How can a small protein cover a surface where oily rings lie next to carboxylates? Burying the rings is favorable, but taking water away from a charge costs energy unless something replaces it. That is the problem posed by this site on the DUF596 domain-containing protein from Campylobacter sputorum.

Target sequence: MLSNIKITDDLLNRIYEYSYGSWISILHYNWWGDELFFDRLLSQEEENELFFIILKALLDEGFAFLFPPEEFYKEKIEDYITPIQIKQNFRIWDISSNEAIEYIRKHMPLDPDYSDDDTIPYWFGNYCPRIGWVDKDTGKIEMGW

The starting binder, a 64-residue miniprotein that meets the target with two helices: SKELVEYLEEKLKRLVKILALLNKYLEETGEEKFKSAIDNVTKVYNSVLEAYEKAVEEVKEEEQ

A model of the two together, with the target as the first chain:
């Protein structure tokens, strides 16, 4: 049976604390040093799937939101890319978490080794959505660069 | 365990490659997002390095 990774509330809160304010790809790296997984080393396939499970959980619990990937804006990148304008407008991607995950899965590189020349450009490219982090106490959103 | 040491060593190698690519992109573009990404990945690298050093020490103690 292929592994079904389940995110407990405790694990999700620790991931949120580790990742808050960071760019979306950090959800793939941030747990590599977490002792929670040392008793059971994950296969590469399980690590790749864990990113999607974590992201979905964060979205479903309201700890984070996604903004539409830049390819959804038909204007020149220069007109869109001013971070201050994005933060001030907070235009959240109006789709379900499942739809967002499917979109990311469709465009994410086949080789999940983020040390490859192909993998890092995806995270900063037009097809990767930006993440906004929700401060649990205030409701304010901090953009994950 | 020796398995954990190898696992963490592989993650460190990948993190070094990621940092090298991010630094290249920062040098080429000057964009703040790459500086932010480098800072975040550096924190991960240091966390994994600490775990690696503990794992290596535990293997040495078991061999004594």
């Amino acid at each position: 049976m292929l592994s079904n990774i389940k995110i407990t509330d405790d694990l999700l809160n620790r991931i949120y604390e580790y990742s808050y304010g960071s760019w979306i790809s950090i959800l793939h790296y941030n747990w590599w040093g977490d002792e929670l997984f040392f008793d059971r080393l994950l296969s590469q396939e399980e690590e790749n799937e864990l990113f999607f499970i974590i992201l979905k959980a964060l979205l479903d619990e309201g700890f984070a939101f996604l903004f539409p990937p830049e390819e959804f804006y038909k204007e020149k990148i220069e007109d869109y890319i001013t971070p201050i304008q994005i933060k001030q407008n907070f235009r959240i991607w109006d789709i379900s978490s499942n739809e967002a995950i499917e979109y990311i899965r469709k465009h994410m590189p086949l080789d999940p080794d983020y040390s490859d020349d192909d993998t890092i450009p995806y995270w900063f490219g037009n097809y990767c959505p930006r993440i906004g982090w929700v401060d649990k106490d205030t409701g304010k959103i901090e953009m994950g660069w | 365990s020796k398995e954990l040491v190898e696992y963490l060593e592989e993650k460190l190698k990948r993190l070094v490659k990621i940092l090298a690519l991010l630094n290249k992109y920062l040098e080429e573009t000057g964009e703040e997002k790459f500086k932010s990404a480098i800072d975040n990945v550096t924190k991960v690298y240091n966390s994994v390095l600490e775990a690696y050093e503990k794992a290596v020490e535990e293997v040495k103690e078991e061999e004594q």

All structures and effects here come from computational prediction, and real binding may differ. Each round makes substitutions in the incumbent, the best design so far.

## Round 1: Histidine at 14

Problem: Binder R14 lies against target W32 and forms a salt bridge with D113. What does R14H do?

Solution: Predicted affinity decreases sharply, and no reliable binding pose emerges. Histidine is shorter and mostly neutral, so it probably cannot replace the salt bridge.

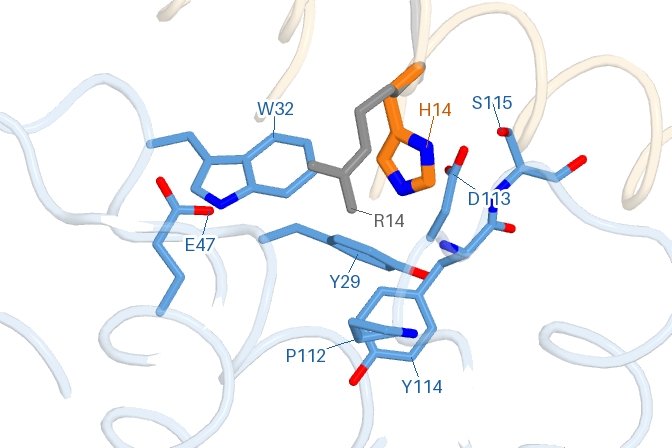
R14H overlaid on the incumbent's pose near target W32 and D113, with the old side chain gray, the new one orange and target residues blue. Only one of the repeated predictions is pictured each time, with dashes for its possible hydrogen bonds; a bond that most other predictions lack is treated as absent in the text.

## Round 2: Proline and glycine

Problem: Along from R14 on the first helix, binder I18 touches target Y29 and I120. How does R14P/I18G fare?

Solution: A large decrease in predicted affinity follows, again without a trustworthy pose. Both replacements remove contact surface and tend to destabilize helices, so either could be responsible.

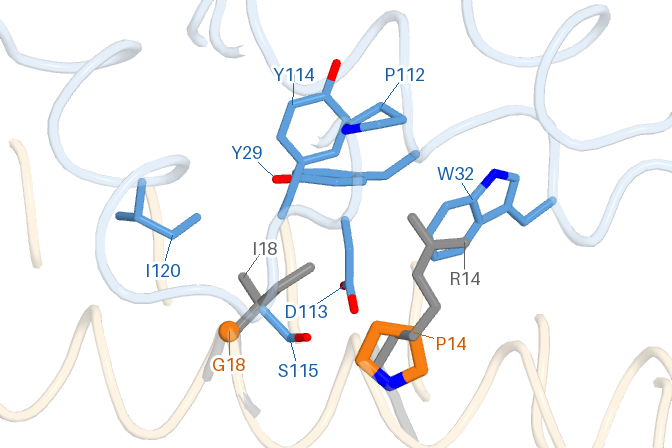
R14P/I18G overlaid on the incumbent's pose, near target Y29, W32, D113 and I120.

## Round 3: A larger ring

Problem: Binder L4 grazes target L41, while binder Y25 rests on target I120. What comes of L4I/Y25W?

Solution: Predicted affinity decreases. I4 still only grazes L41, and W25 adds target T119. The binder shifts, pulling its K11 and L15 off target W32, which may outweigh the contacts gained.

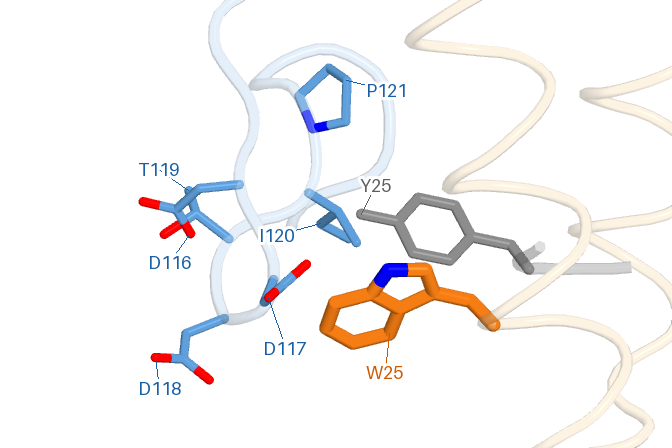
Y25W beside target T119 and I120.

## Round 4: Phenylalanine and valine

Problem: Binder R14 pairs with target D113, and A37, on the second helix, sits against target W23. What about R14F/A37V?

Solution: Predicted affinity decreases steeply, leaving no dependable pose. Phenylalanine cannot form a salt bridge and valine may crowd W23, but the effects cannot be separated.

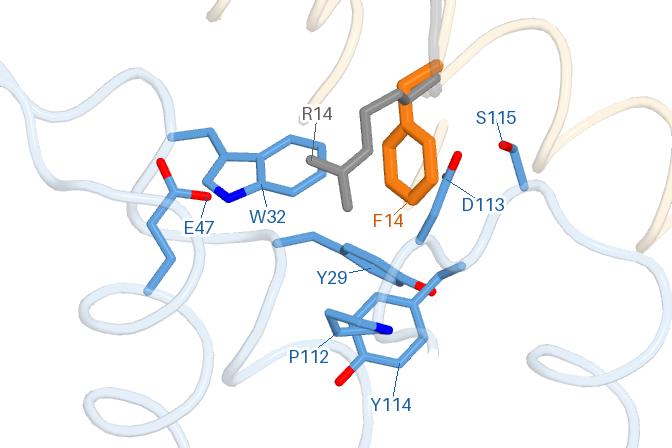
R14F overlaid on the incumbent's pose, near target W32 and D113.

## Round 5: Two lysines

Problem: Binder K11 touches target W32 and pairs with E47, while binder K33 lies along target F124 and W145. How does K11Y/K33F compare?

Solution: The model finds a large decrease in affinity and no convincing pose. Lysine offers a flexible, oily stem with a charged tip, a combination these rings probably cannot mimic.

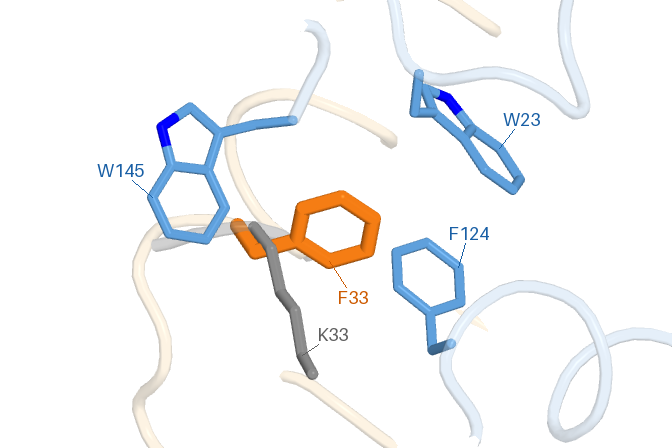
K33F overlaid on the incumbent's pose, near target W23, F124 and W145.

## Round 6: Adding charges

Problem: Binder Y7 leans on target L41 and hydrogen-bonds to E47, while binder S36 has no stable contact. What does Y7R/S36E change?

Solution: Predicted affinity decreases. R7 keeps L41, forms a salt bridge with E47 and bonds to the target's L42 backbone, and E36 brushes target W145. These contacts do not explain the loss.

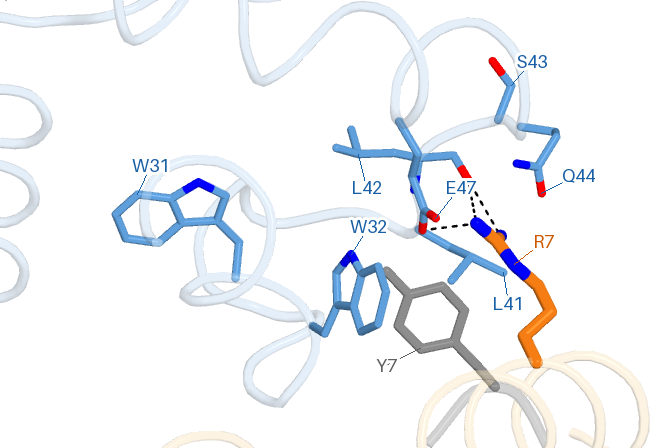
Y7R near target L41, L42 and E47.

## Round 7: Two glutamines

Problem: Binder Y25 touches target I120, and binder N40 hydrogen-bonds to target S22. What follows from Y25Q/N40Q?

Solution: Predicted affinity increases, making this the incumbent. In a shifted pose, Q25 keeps I120, Q40 packs against target S22, W23 and I26, and binder R14 gains a salt bridge to target D111. Glutamine's extra reach at 40 may help, though neither substitution is tested alone.

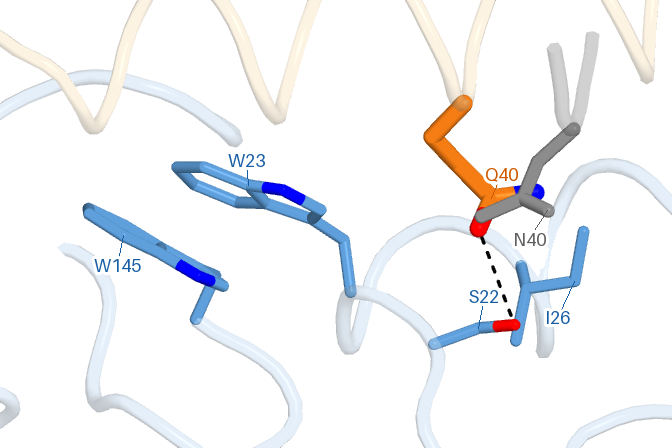
N40Q beside target S22, W23 and I26.

## Round 8: Methionine and proline

Problem: Binder E3 skims target L41, and E31, in the binder's loop, has no lasting contact. What does E3M/E31P do?

Solution: Predicted affinity decreases greatly. M3 settles onto L41 and P31 stays clear of the target, but binder A37 loses target W23. Proline may distort the turn that positions the second helix.

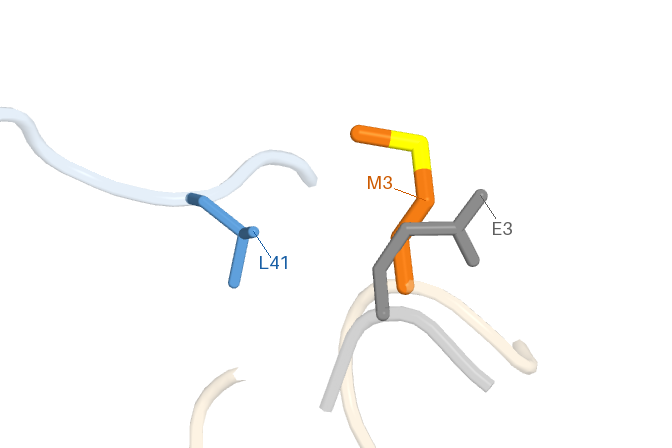
E3M beside target L41.

## Round 9: Arginine at 7

Problem: Binder Y7 still contacts target L41 and E47. How does Y7R fare alone?

Solution: The decrease in predicted affinity is large. R7 makes the same contacts as in round 6, while binder E32 loses target W145. Tyrosine's broad ring may suit this spot better than an extra salt bridge does.

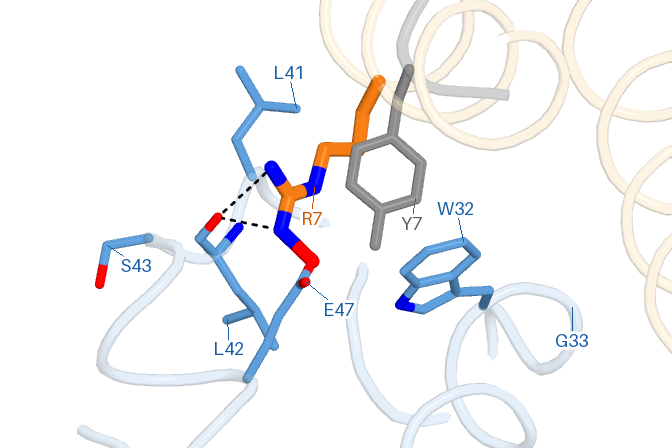
Y7R among target W32, L41, L42 and E47.

## Round 10: Aspartate at 40

Problem: Binder Q40 spans target S22, W23 and I26. What happens with Q40D?

Solution: Predicted affinity decreases. The pose moves, and D40 retains only S22. Aspartate is probably too short for the nonpolar patch, and its charge is costly to bury.

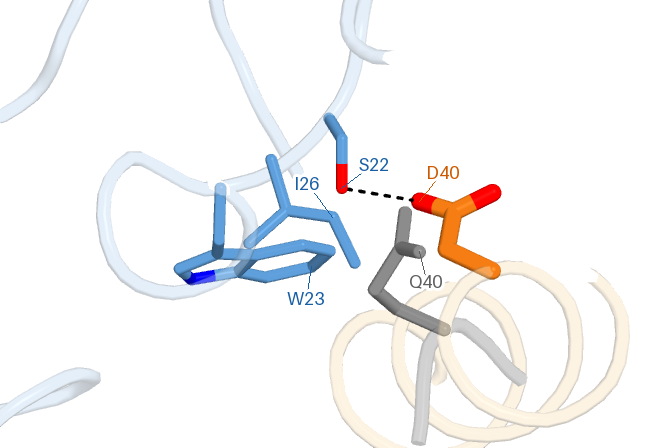
Q40D near target S22, W23 and I26.

## Round 11: Glutamine at 21

Problem: Binder L21 now rests against target D117. What does L21Q bring?

Solution: A decrease in predicted affinity results. Q21 touches target I120 and hydrogen-bonds to the backbone of Y114 and D116. The binder shifts and its R14 trades target D111 for E47, so the new bonds may come at the expense of a better placement.

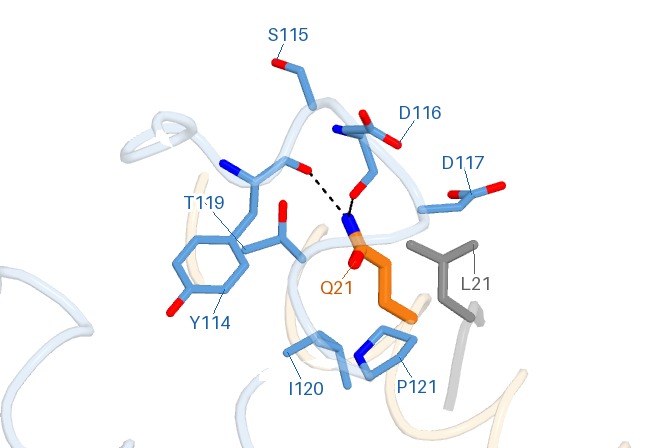
Q21 of L21Q near target Y114, D116, D117 and I120.

## Round 12: Lysine and tyrosine

Problem: Binder E3 lightly touches target L41, and binder R14 pairs with target D111. What about E3K/R14Y?

Solution: Predicted affinity decreases sharply. K3 brushes target D39, Y14 hydrogen-bonds to target D111 and D113, and binder Y7 loses its bond to target E47. A neutral hydroxyl is probably a poor substitute for arginine's charge, although E3K may contribute.

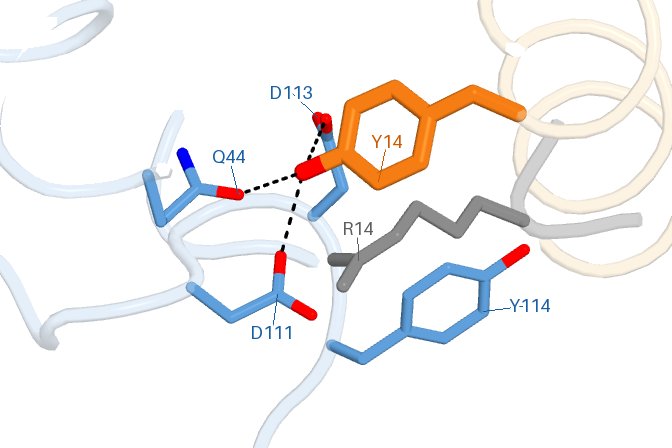
R14Y near target D111 and D113.

## Round 13: One more carbon

Problem: Binder V48, on the second helix, hardly reaches target W32. What does V48I do?

Solution: Predicted affinity increases, and the substitution is kept. I48 packs against target W31, suggesting that the added carbon brings it within reach of that ring.

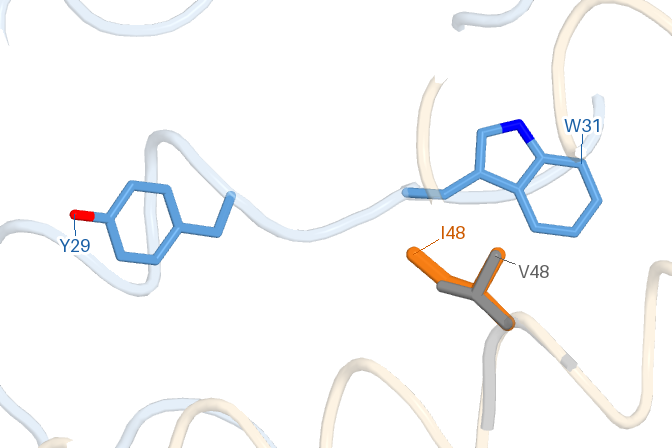
V48I near target Y29 and W31, with the old binder overlaid on the new pose.

## Round 14: Away from the interface

Problem: Neither binder N23 nor K35 touches the target consistently. What is the effect of N23E/K35R?

Solution: Predicted affinity increases, and both join the incumbent. Neither new residue makes steady contact, though binder E32 regains target W145. The contacts leave the gain largely unexplained, but more stable helices are one possibility.

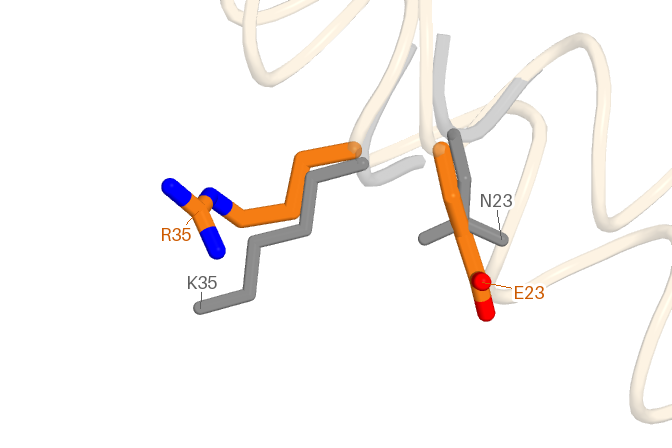
N23E/K35R, with no target residue close enough to draw.

## Round 15: Smaller side chains

Problem: Binder E6 lies on target L41, and binder S36 now hydrogen-bonds to target W23 and W145. How does E6A/S36G compare?

Solution: Predicted affinity decreases by a wide margin. A6 loses contact, G36 merely skims W23, and binder L4 and Y7 leave target F37. Lost packing, lost hydrogen bonds and glycine's flexibility could all contribute.

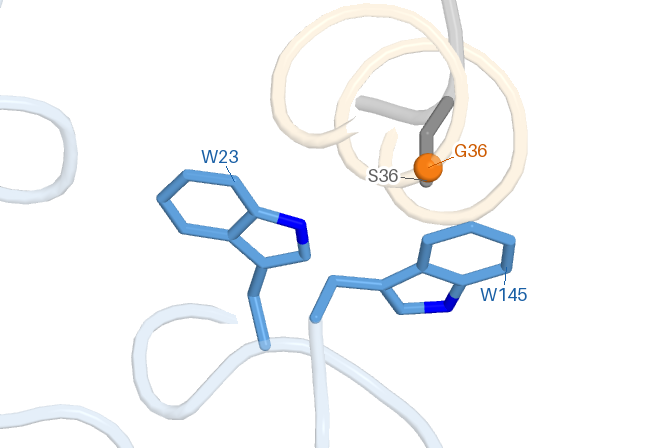
S36G near target W23 and W145.

## Round 16: Tryptophan and asparagine

Problem: Binder I18 contacts target Y29 and D113, while binder Q25 grazes target T119 and I120. What comes of I18W/Q25N?

Solution: The predicted decrease in affinity is steep. W18 leaves Y29 but keeps D113 and reaches target P121, W123 and F124, while N25 just brushes I120. The bulky ring may be what displaces the binder, whose L4 loses target W31 and F37.

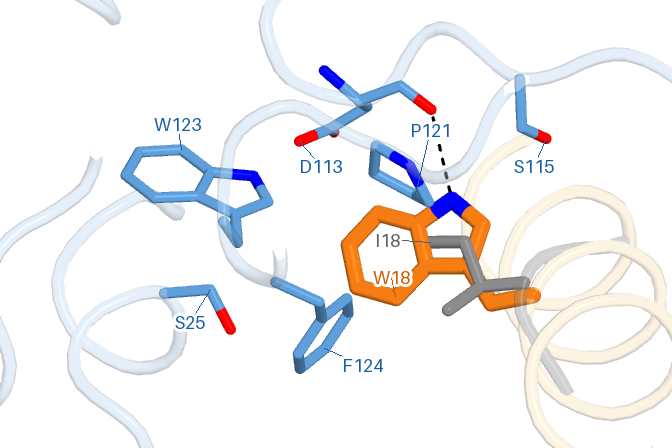
I18W near target D113, P121, W123 and F124, with the old binder overlaid on the new pose.

## Round 17: Methionine and tyrosine

Problem: Binder E6 touches target L41, and binder V44 nestles among target Y18, I26, Y29 and N30. What does E6M/V44Y do?

Solution: Predicted affinity decreases greatly. The pose shifts, M6 loses contact, and Y44 keeps only Y29. Tyrosine is probably too large for this pocket, though E6M may share the blame.

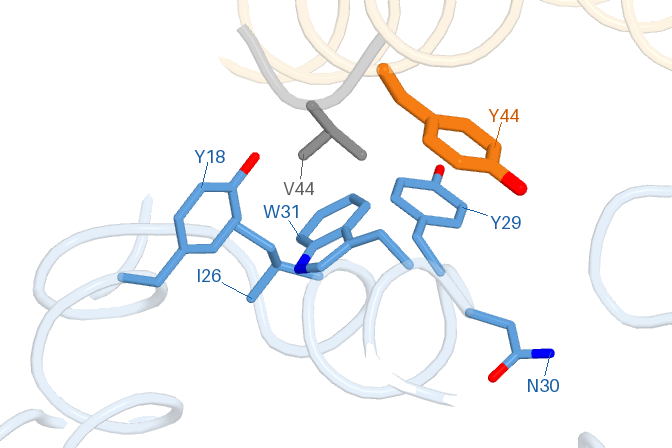
V44Y among target Y18, I26, Y29 and N30.

## What the target wants

The best design comes from round 14 and carries N23E/Y25Q/K35R/N40Q/V48I. Its interface is modelled with confidence, and its predicted affinity is far above the starting design's.

Final sequence: SKELVEYLEEKLKRLVKILALLEKQLEETGEEKFRSAIDQVTKVYNSILEAYEKAVEEVKEEEQ

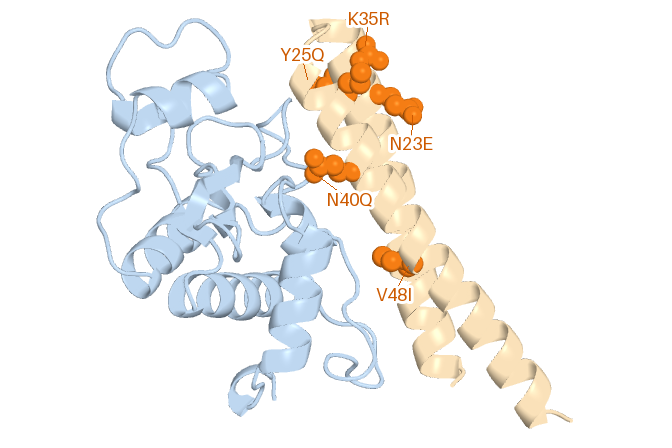
The final complex, with the target pale blue, the binder pale orange and side chains that differ from the start as orange spheres.

On the binder's first helix, the predictions favor tyrosine at 7, against target W31, F37 and L41, and positive charges at 11 and 14, facing target E47 and the D111/D113 pair. Aliphatic side chains suit 18 and 21, beside target Y29 and P121.

On the second helix, they favor K33, S36 and a small A37 around target W23, F124 and W145. Position 40 appears to need a long, neutral side chain like glutamine, 44 a compact hydrophobe, and 48 an isoleucine that reaches target W31.

The predictions argue against replacing binder R14, putting proline or glycine in the helices, and forcing large rings into positions 18 or 44, although most of that evidence comes from paired substitutions. New polar contacts at 7 or 21 are not expected to repay the loss of the original side chains.